# Tuning a helical minibinder against a glutathione S-transferase

The starting design was an 81-residue, three-helix minibinder modelled against a glutathione S-transferase from Betaproteobacteria. All structures and binding outcomes here were computational estimates, not measurements.

Target sequence: MSQPSPVVALTLESTQAVDAPMRLYHHPMSASARRAVMTVLHLGAPVELVEVGNISLPDERAKLLQRNPNGKIPVFEHGDFVLWESYAIMQYLCDLTPGQTLYPATLQARVDVNRWLFWCAQHWSIALGALAWENCMKGMLGMGERDAVVVQRAEVDAVRLGKVLDDHLATRTWLVGEQVTLAEYALAAALGYQEQGRMPLQQFAHLQAWFQRVQALPAWQQTTF

Starting binder: EIEFSDSQLKLLRKFAKVLKRRLEDGDAGDDDDEAFEYFLSTVIFLFDDFDDDFDFSEEQLENLERLFDPVQEEIKKRLEE

Structure prediction before any mutation:
Amino acid sequence: MSQPSPVVALTLESTQAVDAPMRLYHHPMSASARRAVMTVLHLGAPVELVEVGNISLPDERAKLLQRNPNGKIPVFEHGDFVLWESYAIMQYLCDLTPGQTLYPATLQARVDVNRWLFWCAQHWSIALGALAWENCMKGMLGMGERDAVVVQRAEVDAVRLGKVLDDHLATRTWLVGEQVTLAEYALAAALGYQEQGRMPLQQFAHLQAWFQRVQALPAWQQTTF
Amino acid sequence: EIEFSDSQLKLLRKFAKVLKRRLEDGDAGDDDDEAFEYFLSTVIFLFDDFDDDFDFSEEQLENLERLFDPVQEEIKKRLEE
């Protein structure tokens, strides 16, 4: 009778203490940072939330660039370890938290969460972000006129992607398995400006019902203004 | 004079709530420079969320400075609500 293969355990590097201080640099209005903040709140993780300053000032921008060469938030610190990309931060926090349910341990459920995260980053957030920018923020900030070509393309993409999501949710409460996962926070954060973007998603009843379920979660409520 | 759409007014209400929180914490005085810096910070992080590679040009920052007074006046109106 053969022995089962050993399970590879995830461990911290030998120089990293589990109880080293953790910080998350964020801003309340950033959807990307909100994803990480909602994860911290859901997990009850001992992370200090630090609102970043005005990065139009050279000194403040330089500090951010030293932490993240892309000059963007969120940025996470665990002792000397510095990590950027909201999805990587979310996954790291889950793997540090015993008993957590946001990031499944079984192979197929875990890669299914990853699939939605990549789908969100590569498709969903790009289309919805373009709509929020062109239909609301660009004009409010005096940054130019609405670009109808960009809007038309983003609307086509949003409808196509929205149908994929709506069909998936037709028989499901949550995106992956029977519980809230990182996929909920990733995809739902892009919908935070749904009204401002005039996003063409209202015809998708299952998607809208799912979004209302996410909005009822404490982590969403605690990050709402 | 700038006219804001309904969706823009709702976004300005979000700005007002965040600014109100900072003022109530007593960390900043009633300093117009701090209010402008907070407005810039908010704009930069909103913009950064929706444009992968864009840094504000010097011209765009100057444009935001010219528009700040009307935006600030609308934010103040929303704080009263």

The binder's first helix lay across target Met29, Met140 and Phe225. Its second ran from target Asn54 and Ile55 toward Trp133, with binder Asp49 hydrogen-bonded to target Ser30 and Ser32. The third rested on target Leu141 and Met143. Each mutant was compared with the parent sequence, meaning the best design up to that point.

## Side chains along the three helices

The first mutant had leucine in place of Lys20, a first-helix residue with no stable target contact. Predicted binding improved, and the substitution was kept. Leu20 did not reach the target either, although binder Tyr38 and Ser41 gained contacts around target Asn54. Any benefit was presumably indirect, perhaps through the helices settling differently.

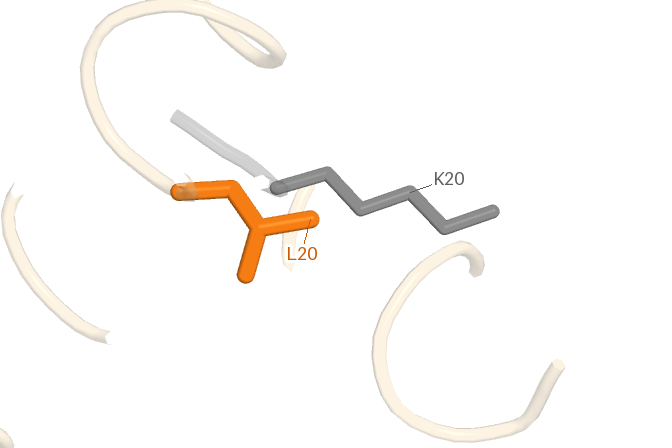
Leucine in place of Lys20, with the old side chain gray and the new one orange; target residues, blue in close-ups, are too distant to appear. These views use one predicted model apiece and draw its polar contacts as dashes; the discussion ignores those that don't recur across predictions.

The next mutant combined serine in place of Glu37, isoleucine in place of Phe45 and histidine in place of Asn63. Glu37 had hydrogen-bonded to target Asn54, Phe45 had packed against target His27, Val52, Ile55 and Ile73, and Asn63 had touched target Gly142. The modelled interface improved greatly, making this the parent sequence. Ser37 kept the Asn54 bond and added a backbone bond to target Ser56, while Ile45 occupied much the same hydrophobic pocket. His63 bonded to the backbone of target Met140 and Gly142 and leaned on Leu141. The added hydrogen bonds may have mattered, but no substitution was tested alone.

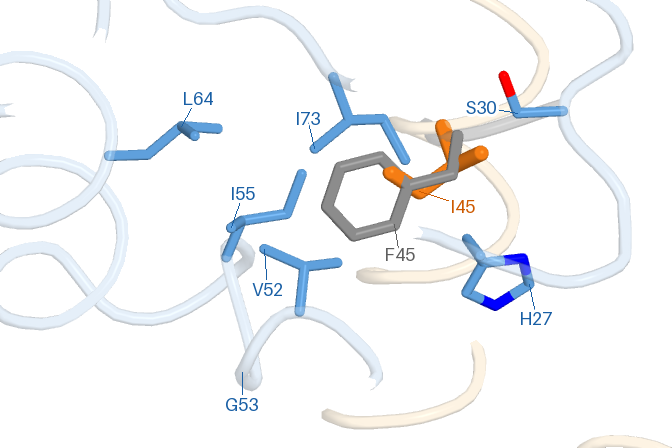
Isoleucine in place of Phe45, among target His27, Ser30, Val52, Ile55 and Ile73.

Histidine in place of Gln8, alanine in place of Arg21 and leucine in place of Ile45 came next. Gln8 had bonded to the backbone of target Cys136, Arg21 had paired with target Glu51 and touched Phe225, and Ile45 had filled the pocket by target Ile55. The predicted effect was negative. Leu45 stayed in the pocket, but His8 lacked the hydrogen bond and Ala21 made no lasting contact. Losing those polar anchors was a plausible cause.

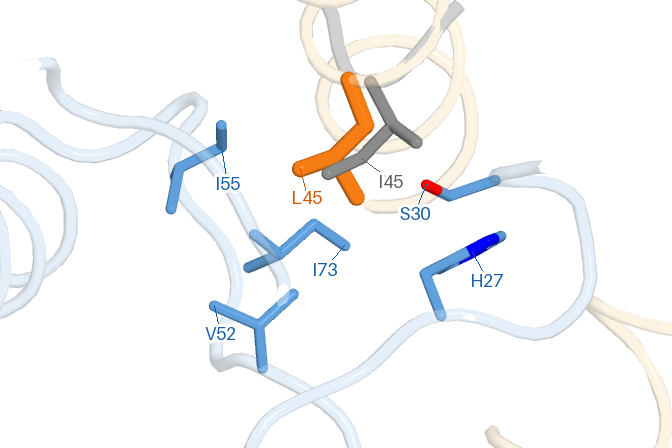
Leucine in place of Ile45, beside target His27, Val52, Ile55 and Ile73.

Another mutant carried lysine in place of Gln8, glycine in place of Leu12 and leucine in place of Phe50. Gln8 had bonded to target Cys136, Leu12 had grazed target Met140, and Phe50 had no consistent contact in this parent's model. The modelled interface deteriorated sharply. Leu50 reached target Trp133, but the Cys136 bond vanished again, and binder Phe15 and Leu67 left target Leu141. Glycine tends to destabilize helices and may have loosened this one, though the three effects could not be separated.

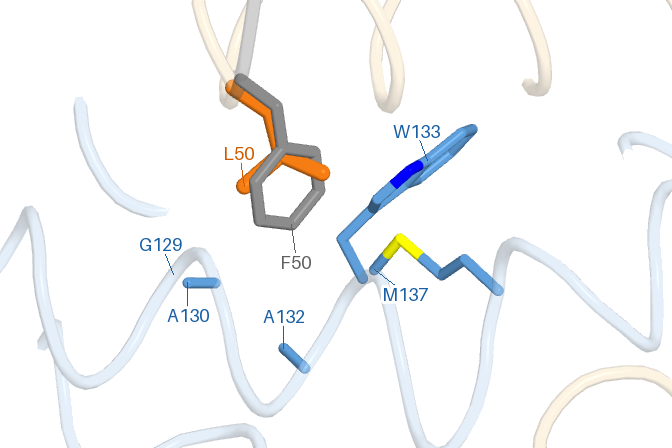
Leucine in place of Phe50, near target Gly129, Ala132, Trp133 and Met137.

## Around target Trp133 and the nearby methionines

Phenylalanine in place of Leu11, leucine in place of Phe47 and tryptophan in place of Phe56 were tried together. The old residues had packed on target Met137 and Met140, on Trp133, and on Met143, respectively. Predicted binding was greatly reduced. Phe11 reached additionally to target Met29, Cys136 and Tyr193, Leu47 added target Leu141 and Met143, and Trp56 traded Met143 for target Arg61. Meanwhile binder Ser7, Phe15 and Lys17 lost contacts, suggesting that added bulk had shifted the first helix. Touching more residues need not mean fitting better.

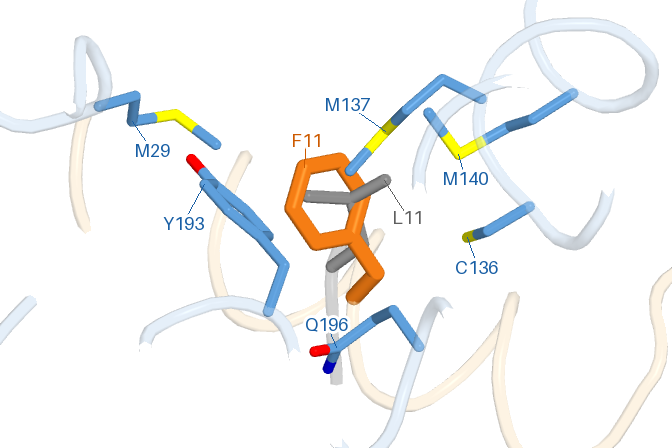
Phenylalanine in place of Leu11, among target Met29, Cys136, Met137, Met140 and Tyr193.

Leucine in place of Phe47 was then paired with glutamine in place of Asp52. Phe47 had rested on target Trp133, while Asp52, in the following loop, had no stable partner. Predicted binding improved, and both substitutions entered the parent sequence. Leu47 spanned target Trp133 and Met143, and Gln52 also packed on Trp133, where a longer, neutral side chain probably suited the aromatic ring better than aspartate. This also pointed to Phe11 or Trp56 as the likelier problem in the preceding mutant.

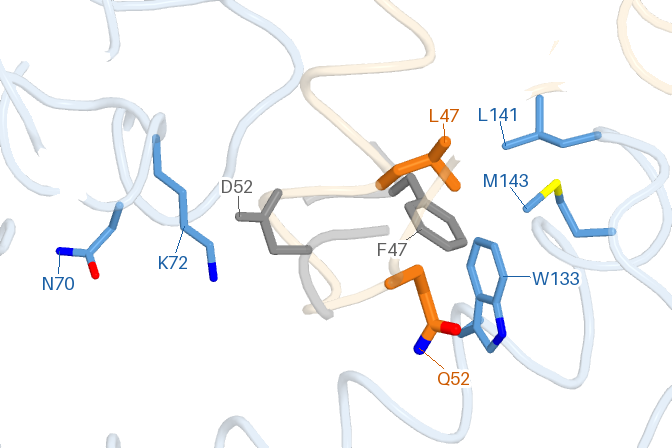
Leucine in place of Phe47 and glutamine in place of Asp52, near target Lys72, Trp133, Leu141 and Met143.

## The contact with target Ile55 and Ser56

Arginine in place of Ile44 altered a second-helix residue that had packed on target Ile55 and Ser56. Predicted binding was essentially unchanged, so the parent sequence stayed. Arg44 held only Ile55, possibly because its long aliphatic stem could partly stand in for isoleucine.

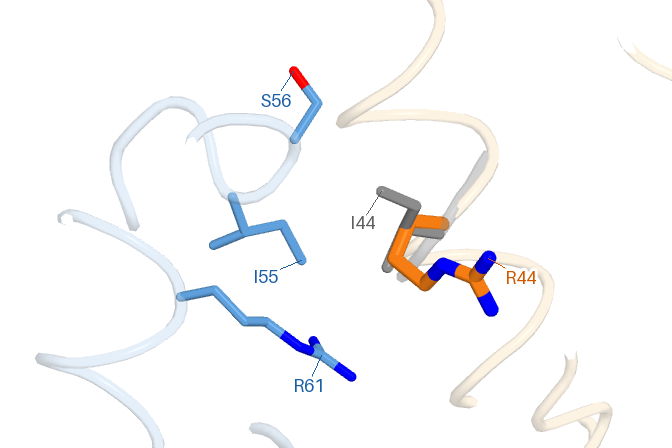
Arginine in place of Ile44, beside target Ile55, Ser56 and Arg61.

The same arginine in place of Ile44 was next joined by alanine in place of Leu12, which had packed on target Met140. This pair was expected to hurt binding. Ala12 no longer held Met140, and Arg44 now sat near the like charge of target Arg61. Since the arginine alone had been neutral, the lost leucine packing was the likelier cause, though repulsion may have contributed.

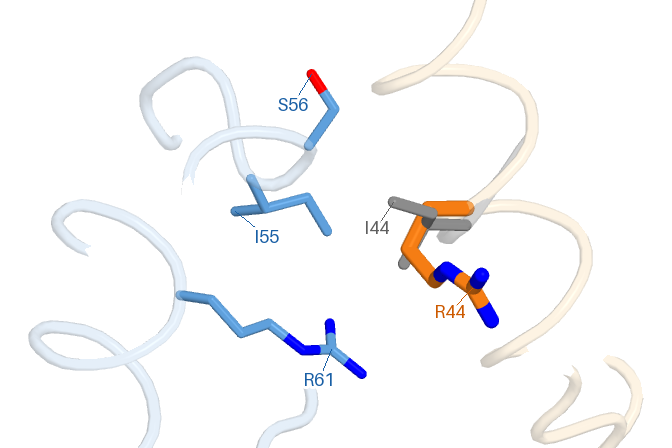
Arginine in place of Ile44 in the mutant also carrying Ala12, with target Ile55, Ser56 and Arg61.

## The rim and outer surface

Lysine in place of Glu73 reversed a third-helix charge that had no regular target partner. The predicted effect was negligible. Lys73 also stayed clear of the target, which probably explained the indifference.

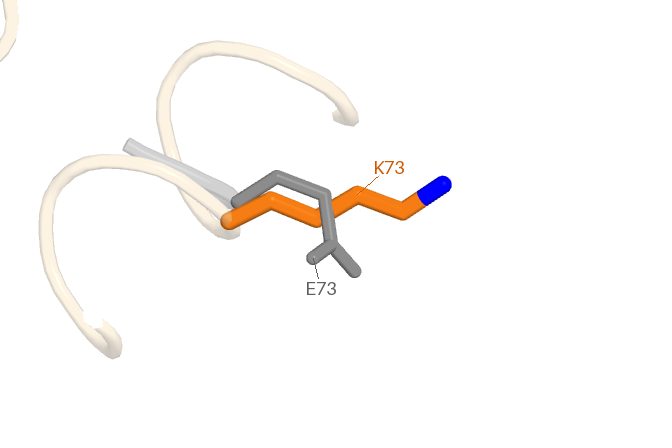
Lysine in place of Glu73, with no target residue near enough to draw.

Aspartate in place of Ser7, glutamine in place of Lys10 and methionine in place of Phe15 all fell in the first helix. Ser7 had touched target Gln196, Lys10 had formed a salt bridge with target Glu195, and Phe15 had packed on target Met29 and Met140. The modelled interface was about as good as before. Asp7 paired with target Arg198, Gln10 hydrogen-bonded to Glu195 and Gln196, and Met15 kept only Met29. Gains and losses may have balanced, or each may have been small.

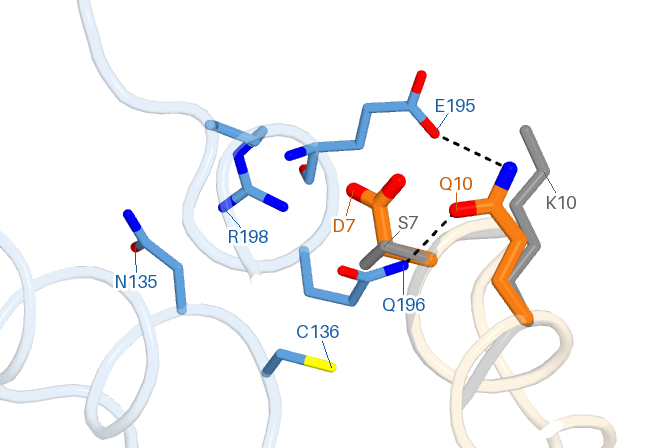
Aspartate in place of Ser7 and glutamine in place of Lys10, near target Glu195, Gln196 and Arg198.

Glycine in place of Asp51 changed a loop residue that had formed a salt bridge with target Lys72. Predicted binding held steady. Gly51 had no lasting contact, suggesting that the bridge contributed little, as is common for charge pairs exposed to water.

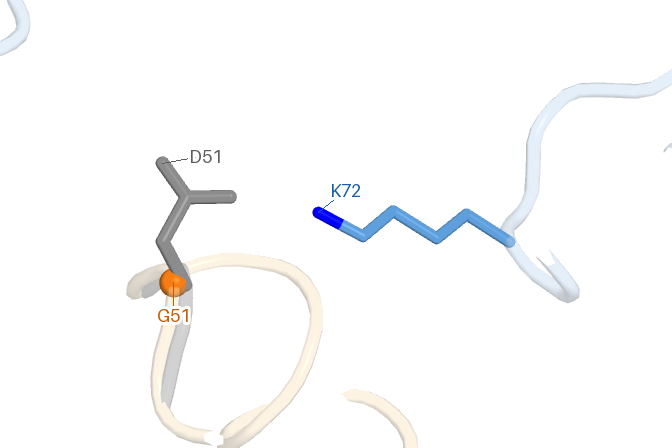
Glycine in place of Asp51, beside target Lys72.

Aspartate in place of Ser7 and glutamine in place of Lys10 returned with Phe15 intact, again altering the contacts with target Gln196 and Glu195. No real change in binding was predicted. The bridge to target Arg198 and the glutamine's hydrogen bonds reappeared, apparently an even exchange.

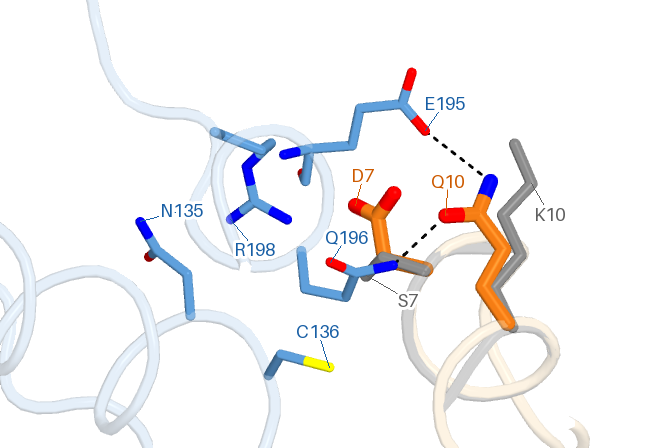
Aspartate in place of Ser7 and glutamine in place of Lys10, facing target Glu195, Gln196 and Arg198.

Alanine in place of Asp33 was combined with glutamine in place of Tyr38. Asp33 had no stable target contact, while Tyr38 had lain against target Gly53. The modelled interface deteriorated. Gln38 hydrogen-bonded to target Asn54, but the Gly53 packing disappeared, as did the bond from binder Thr42 to target His27. A flat ring may suit the exposed backbone at a glycine, although an indirect effect of Ala33 remained possible.

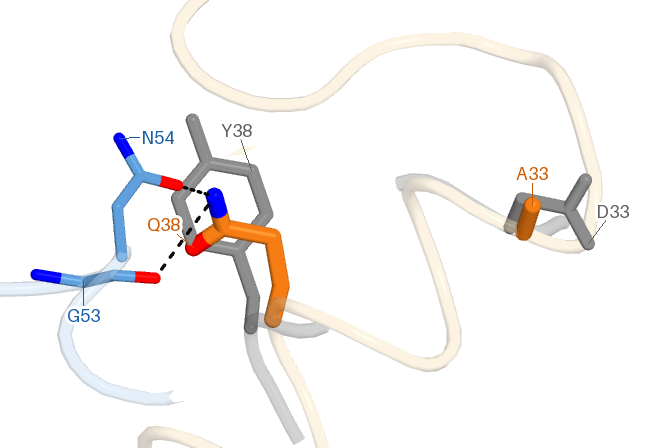
Glutamine in place of Tyr38 and alanine in place of Asp33, with target Gly53 and Asn54.

Glutamine in place of Lys10, the partner of target Glu195, was also tested alone. The predicted effect was neutral. Gln10 again bonded to target Glu195 and Gln196, so hydrogen bonds seemed an adequate replacement for the salt bridge.

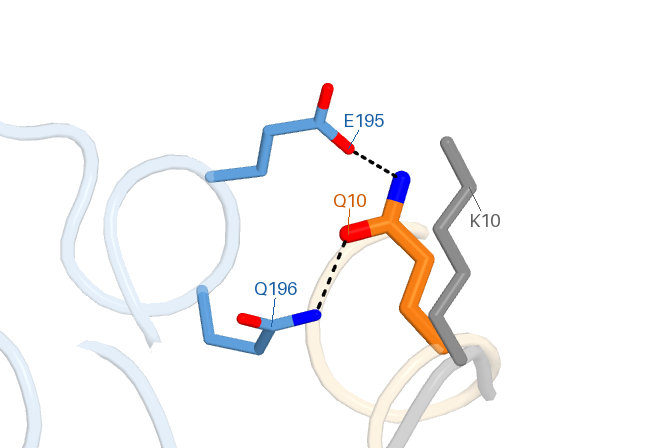
Glutamine in place of Lys10, beside target Glu195 and Gln196.

## The aromatic contacts

Methionine in place of Phe15 was paired with tyrosine in place of Phe50. Phe15 had packed on target Met29 and Met140, and in this parent Phe50 nestled among target Gly129, Ala132, Trp133, Met137 and Tyr193. Predicted binding stayed about level. Met15 only brushed its partners, while Tyr50 kept all but Tyr193. Binder Leu46 gained target Met137, perhaps compensating.

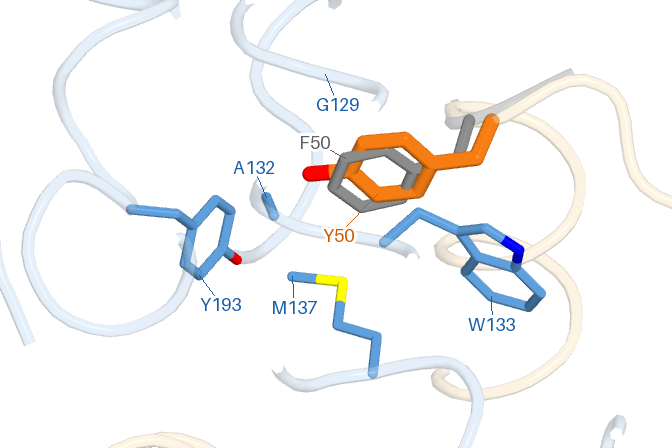
Tyrosine in place of Phe50, among target Gly129, Ala132, Trp133, Met137 and Tyr193.

## What the target wanted from a binder

The best design carried Leu20, Ser37, Ile45, Leu47, Gln52 and His63. Its interface was modelled with confidence, and its predicted binding was far better than that of the starting design.

Final binder: EIEFSDSQLKLLRKFAKVLLRRLEDGDAGDDDDEAFSYFLSTVIILLDDFDQDFDFSEEQLEHLERLFDPVQEEIKKRLEE

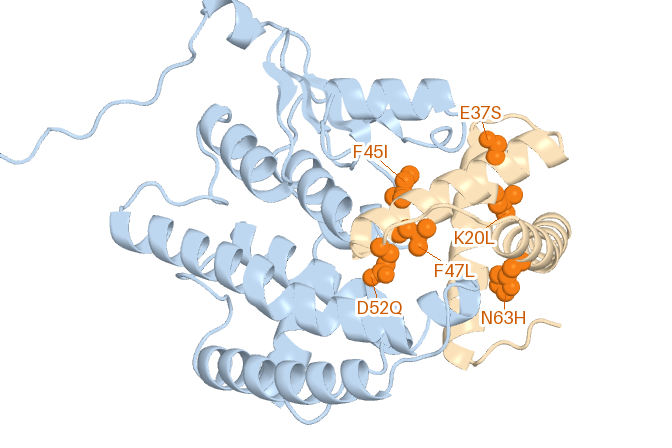
The final complex, with the target pale blue, the binder pale orange and the substituted side chains as orange spheres.

The predictions favored moderately sized hydrophobic residues at the core: binder Leu11 and Leu12 on target Met140, Ile45 by target Ile55 and Ile73, and Leu47 with neutral Gln52 on target Trp133. Binder position 50 accepted phenylalanine or tyrosine, and Tyr38 appeared useful over target Gly53.

The favored polar contacts often reached the target's backbone, from binder Gln8 to Cys136, His63 to Met140 and Gly142, and Asp49, never varied, to Ala31 and Ser32. Binder Ser37 bonded to target Ser56, and Arg21 paired with target Glu51. The substitutions tried at binder positions 7, 10, 15, 44, 51 and 73 could be accommodated without predicted gain.

The predictions argued against shrinking Leu12 and, less certainly because these substitutions came in groups, against replacing Gln8, Arg21 or Tyr38 or adding bulk at positions 11 and 56.